The target is a molybdopterin-dependent oxidoreductase from Burkholderia, possibly a single domain of it.

Target sequence: MKSAFVVMAMWSMAWCNSGYCYNLTISGDISNFTDPEAKEYVFTEADLMRLPVRTIRTSTAWTPVSLFEGVSVLDILKKVGGKGKYITAYTLDDYYGDIPISDFEKYGAILAYKMNGKYLSIENFGPFFIVYPRDTGGGELSGPLYSTRFIWQIYKIIVK

Starting minibinder: ERKIRFLMRFIPAFEEFLKIDENGKLYFDEDEFFAVIDNFDDPELKKQYEKALTYLLEILEEQ

Modelled complex:
Amino acid sequence: MKSAFVVMAMWSMAWCNSGYCYNLTISGDISNFTDPEAKEYVFTEADLMRLPVRTIRTSTAWTPVSLFEGVSVLDILKKVGGKGKYITAYTLDDYYGDIPISDFEKYGAILAYKMNGKYLSIENFGPFFIVYPRDTGGGELSGPLYSTRFIWQIYKIIVK
Amino acid sequence: ERKIRFLMRFIPAFEEFLKIDENGKLYFDEDEFFAVIDNFDDPELKKQYEKALTYLLEILEEQ
């Protein structure tokens, strides 16, 4: 049974990996590092794809109903040894948002890297987009507190 | 523009405070807005809401 190697042997096409190779940097209150001097854990695309895939089908304030695919922040925290109670997500504009880690347990929010089968590009909510299951959340996920927790264009996360 | 992107993160929340008075005139309910953001008990989020409102008002005045 060599199906994994057959997939790898076919990589030559699929992977030229052409434009969706965004890293995600995690720092702060973590205990595992890929760069101990910088006290950072950097997830490559391949590292993220080794984490269990999660999906949410929902609308957002900026999109129609879409299928979002990504990873759980809880699985990221396990990998990096995160010990805090909050994350801060930094984005490609001046915005940064704090999210209590309990939200990921309570609502099952995800860090998405795909929407409708396509990787998120920089100009289209990418590289990473925190999404909650808004359409099934009873209304509170559309309110002014939680709407700012749908954080798009994330490139870095700090655990606090 | 970075200001527009920043503001767009808050537009859904700002719609909650746009009201129509008994004469059909649109207004922004500032008292409700500040009451809500003061309840967040999160001074950094409050600052970012205030920054977004400033950007909104600047855009509206420049027309």

All structures and binding changes described here were predicted by computation, and none was confirmed by measurement.

## Round 1

The R9->E, F10->L and F40->Y substitutions sharply reduced predicted affinity, leaving no reliable model of the complex. In binder helix 1, R9 had packed against target T91, Y95 and W152, formed a salt bridge with D93 and hydrogen-bonded to the W152 backbone. Binder F10 had touched target Y95 and T148, and loop residue F40 had touched P144 and L145. Glutamate facing D93 plausibly turned attraction into repulsion, though the other mutations may have contributed. The starting design remained the incumbent, the best so far.

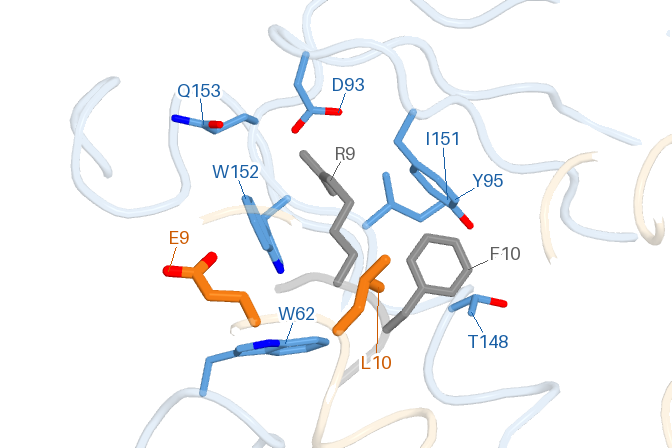
R9->E and F10->L laid onto the earlier pose near target D93, Y95, T148 and W152, with old side chains gray, new ones orange and target residues blue. These views use one predicted model apiece and draw its polar contacts as dashes; the description keeps to bonds found in a majority of the models.

## Round 2

In silico, F6->H with E44->Q lowered affinity, and the binder's placement became uncertain. Binder F6 had rested against target D94 and Y95, while E44, in helix 3, had only grazed Y96. The smaller, more polar histidine may have covered Y95 less well.

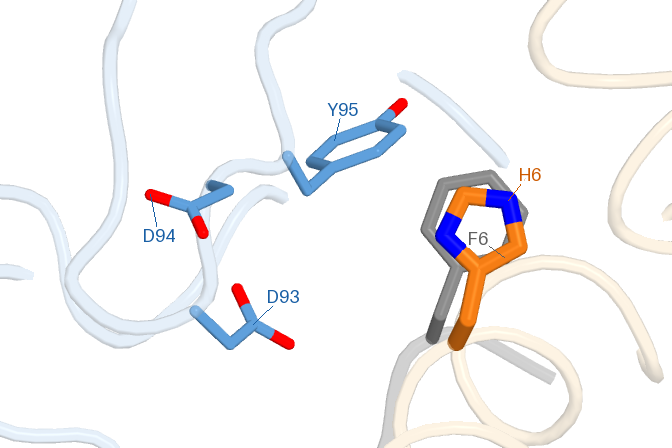
F6->H beside target D93, D94 and Y95.

## Round 3

Binding with P12->I and F40->V was predicted to hold, and the incumbent stayed. Binder P12 had touched target A61 and W62; isoleucine kept A61 and traded W62 for G143, P144 and S147. V40 lost the phenylalanine's contacts with target P144 and L145, and binder A13 and Y49 also left P144. The gains and losses may have cancelled.

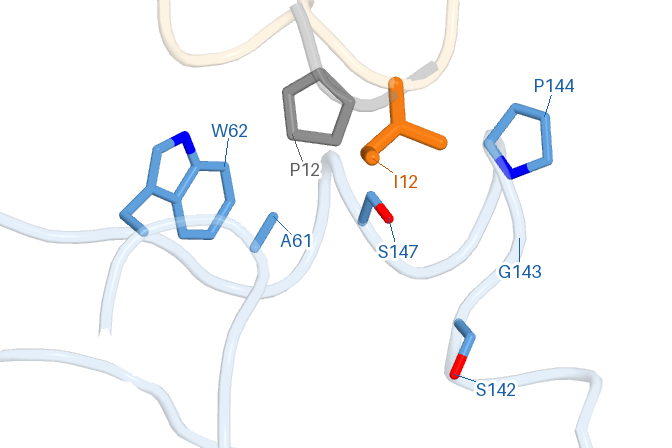
P12->I near target A61, W62, G143, P144 and S147.

## Round 4

Introducing P12->W, L45->A and Q48->Y gave a decline in predicted binding and no dependable pose. In binder helix 3, L45 had packed against target T148, while Q48 had touched Y95 and Y96 and hydrogen-bonded to the Y96 backbone. Alanine probably fell short of T148, and either new aromatic ring could have crowded the interface.

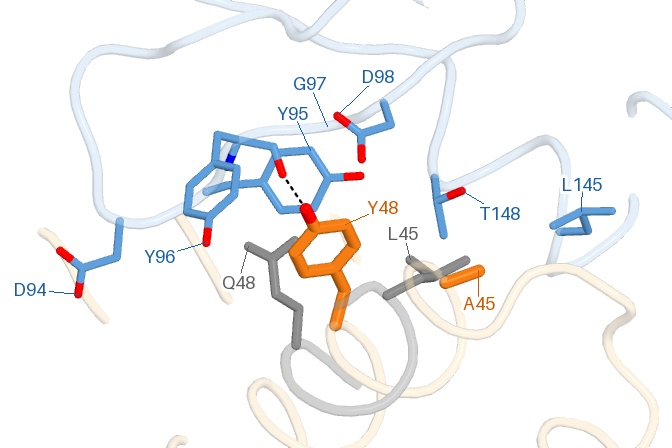
Q48->Y and L45->A near target Y95, Y96 and T148.

## Round 5

Once F40->Y, K51->L and Y55->R were made, the binder was expected to grip more loosely than the incumbent, and its position was unresolved. Leucine could not preserve binder K51's salt bridge to target D94, which Y55 had only brushed. Tyrosine at binder position 40 also added a hydroxyl near the nonpolar target pair P144 and L145. Either change might have been costly.

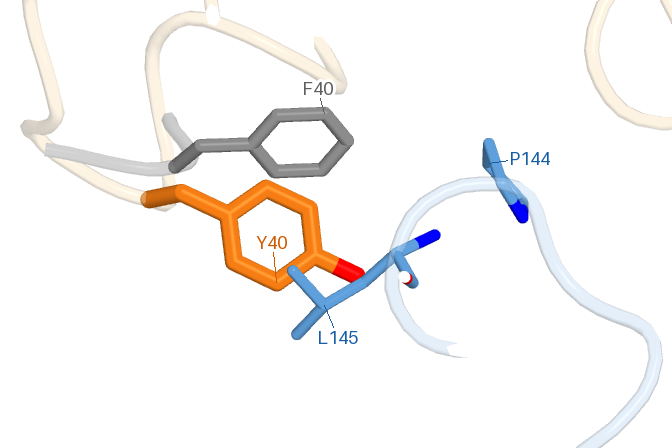
F40->Y laid onto the earlier pose beside target P144 and L145.

## Round 6

I'd call R5->H, F6->R and Y49->E a loser for predicted binding, with no trustworthy pose. Binder R5 had lain against target D93 and W152 and hydrogen-bonded to Q153. Binder Y49 had touched target P144 and T148 and hydrogen-bonded to the P144 backbone. Histidine shortened the reach at position 5, and charges replaced two packing rings, plausibly a poor match for largely uncharged surfaces.

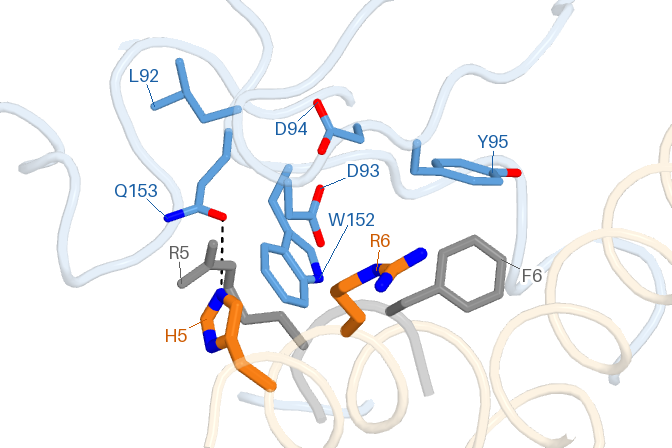
R5->H and F6->R near target D93, D94, Y95, W152 and Q153.

## Round 7

The F10->Y and Y55->A substitutions reduced predicted affinity, and no clear binding arrangement emerged. Binder Y55 had made little target contact, so the extra hydroxyl at position 10, near target Y95 and T148, was a reasonable suspect. Removing the Y55 ring could also have disturbed the binder's own fold.

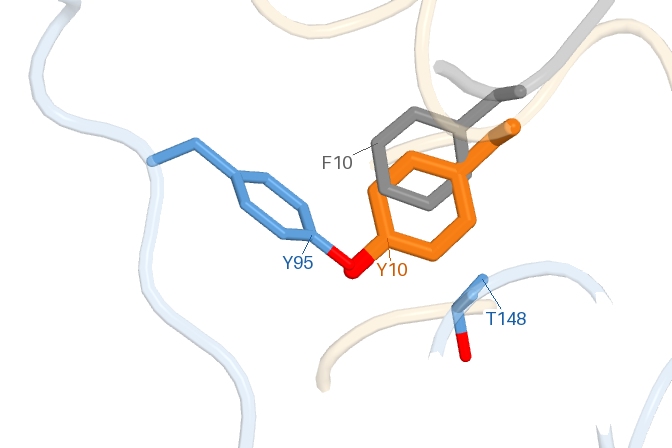
F10->Y beside target Y95 and T148.

## Round 8

In silico, F6->H with K51->A lowered affinity and left the pose in doubt. The pair removed the binder's phenyl ring beside target Y95 and its lysine salt bridge to D94. Histidine at position 6 had now appeared in two losing variants with different partners, suggesting a preference for phenylalanine.

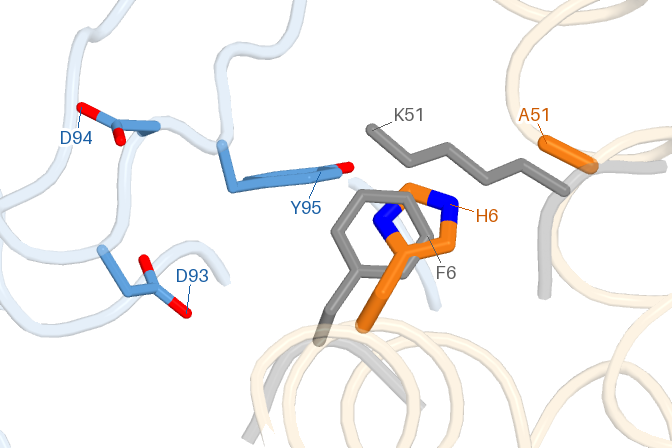
F6->H and K51->A near target D93, D94 and Y95.

## Round 9

Binding with R9->Y and F40->Y was predicted to worsen, again without a credible pose. Tyrosine could in principle pack against target Y95 and W152, but it lacked binder R9's positive charge for D93. Both losing replacements of R9 had come with F40->Y, so the two positions could not be separated.

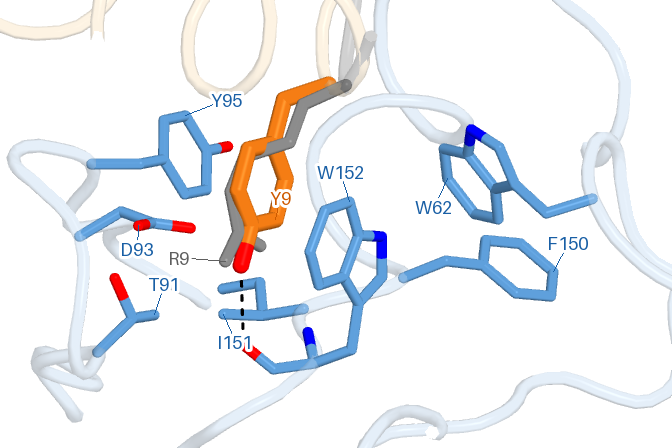
R9->Y near target T91, D93, Y95 and W152.

## Round 10

Introducing I4->A, P43->K and Q48->K gave an improvement in predicted binding, and this variant became the incumbent. Binder positions 4 and 43 made no lasting target contact before or after. K48 kept the packing and backbone hydrogen bond at target Y96, while binder R2 lost its contacts with L92, D93 and D94. These contacts did not explain the gain, although added positive charge may have suited this aspartate-rich face of the target.

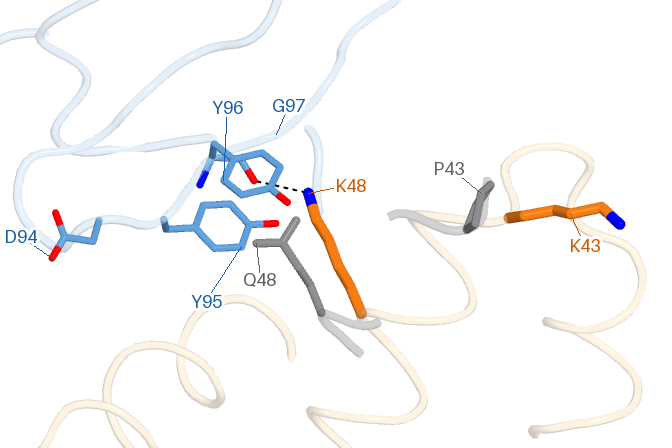
Q48->K and P43->K with target D94, Y95, Y96 and G97.

## Round 11

Once R9->E and F40->E were made, the binder was expected to grip far more loosely than the incumbent, with no settled pose. One carboxylate replaced the salt-bridge partner of target D93, and the other replaced the ring against P144 and L145. Both variants containing R9->E had now fallen steeply, consistent with charge repulsion.

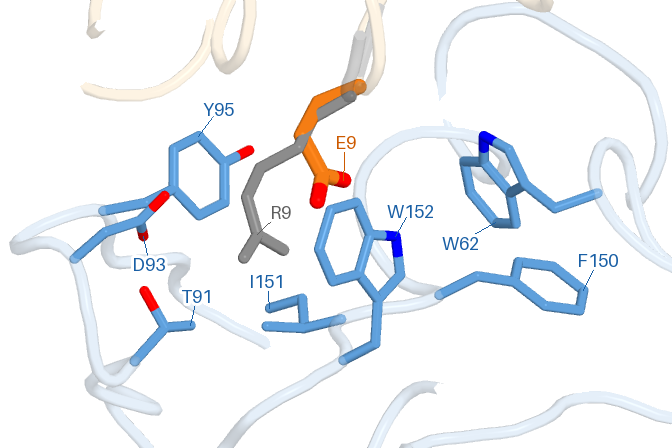
R9->E near target T91, D93, Y95 and W152.

## Round 12

I'd call M8->Q, E44->D and Y49->L a big winner for predicted binding, and all three were carried forward. Binder Q8 kept the backbone hydrogen bond to target W62 and added packing against W152. Binder D44 retained the hydrogen bond that E44 had by then made to target Y96, and also packed against that residue.

Binder L49 gave up the tyrosine's contacts with target P144 and only skimmed T148. Meanwhile, binder F17 reached target P144 and binder P12 reached S147. The smaller leucine may have let helix 1 settle closer, but no single mutation could be credited.

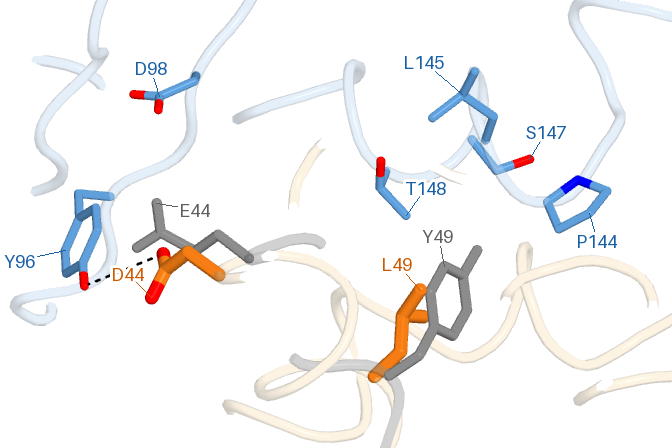
Y49->L and E44->D near target Y96, P144 and T148.

## Round 13

The F10->L and I11->L substitutions enhanced predicted affinity, giving a new incumbent. Binder L10 touched target Y95 and T148 just as phenylalanine had, position 11 stayed clear of the target, and binder P12 lost S147. The contacts offered no explanation, though leucine might have fitted more comfortably. F10->L had also been in the round 1 loser, a reminder that a mutation's companions and background matter.

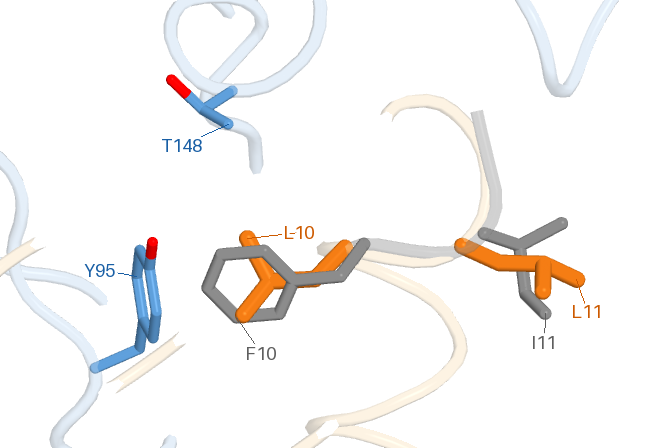
F10->L and I11->L with target Y95 and T148.

## Round 14

In silico, D41->E, D42->N and E62->Q left affinity about the same, and they were not kept. Binder loop residue D42 had sat near the like charge of target D98, and asparagine made a hydrogen bond there instead. Binder positions 41 and 62 remained off the interface, while K48 lost the packing on target Y95 that it had in the incumbent. A sensible local repair brought no net gain.

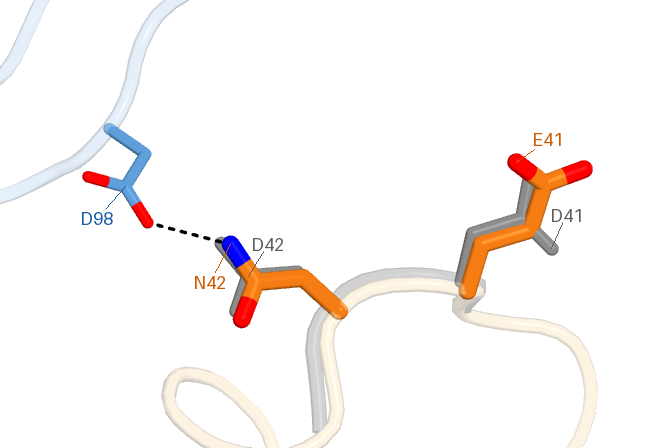
D42->N and D41->E with target D98.

## Round 15

Binding with E1->D and T54->I was predicted to hold, so the incumbent stood. Neither binder position made a persistent target contact with either side chain, which fitted the neutral outcome.

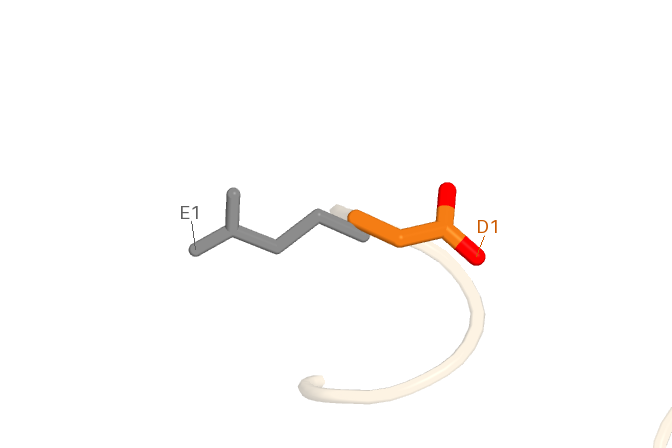
E1->D, with no target residue close enough to be drawn.

## Round 16

Introducing R5->N, L10->F and K48->L gave a steep decline in predicted binding. Binder N5 hydrogen-bonded to target D93 and Q153 but lost arginine's packing on W152. Binder F10 kept target Y95 but missed T148, and L48 packed against Y95 and Y96 without the backbone hydrogen bond, which its side chain could not donate.

Binder E16 and F17 also came away from target P144. New packing by binder R2, F6 and Q8, on target D93, D94 and W62 respectively, evidently did not compensate. Losing two positive charges may have added to the cost.

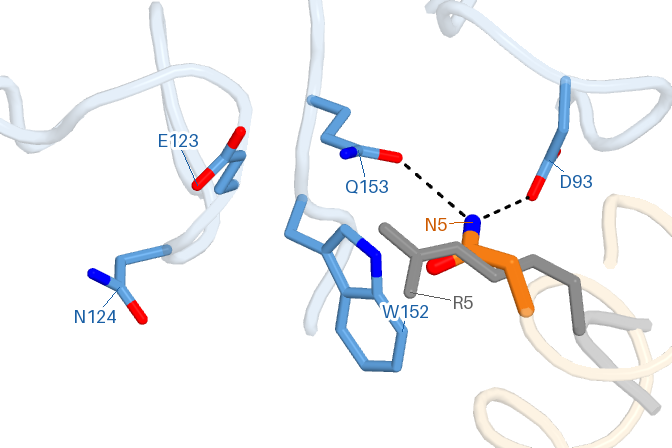
R5->N near target D93, W152 and Q153.

## What the target wants

The best design was the round 13 incumbent, predicted to bind far better than the start and with a confidently modelled interface. It carried I4->A, M8->Q, F10->L, I11->L, P43->K, E44->D, Q48->K and Y49->L.

Final sequence: ERKARFLQRLLPAFEEFLKIDENGKLYFDEDEFFAVIDNFDDKDLKKKLEKALTYLLEILEEQ

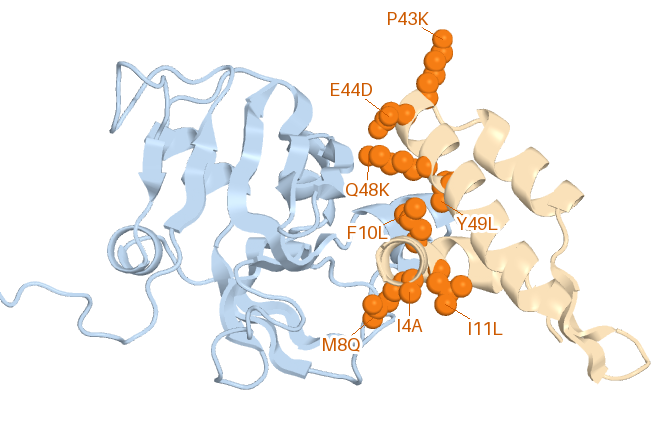
The final complex, with the target pale blue, the binder pale orange and side chains that differ from the start as orange spheres.

Because mutations always came in groups, each preference is an inference. The predictions favored arginine at binder position 9, pairing with target D93 and packing among T91, Y95 and W152. Nearby, they favored the long side chains of binder R5 and Q8 against target W152, with R5 hydrogen-bonding to Q153. At target Y96, they favored polar partners that could both pack and hydrogen-bond, namely binder D44 and K48.

Elsewhere they mostly favored nonpolar cover: binder F6 and L10 on target Y95, L10 and L45 on T148, P12 on A61 and W62, and A13, F17 and F40 around P144. Leucine at binder position 49 accompanied the largest gain, and positions 12 and 40 tolerated a paired change to isoleucine and valine.

Above all, the predictions argued against an acid at binder position 9. More tentatively, they disfavored histidine or arginine at 6, tyrosine at 10, tyrosine or glutamate at 40, and shortening R5 or giving up the hydrogen bond from position 48.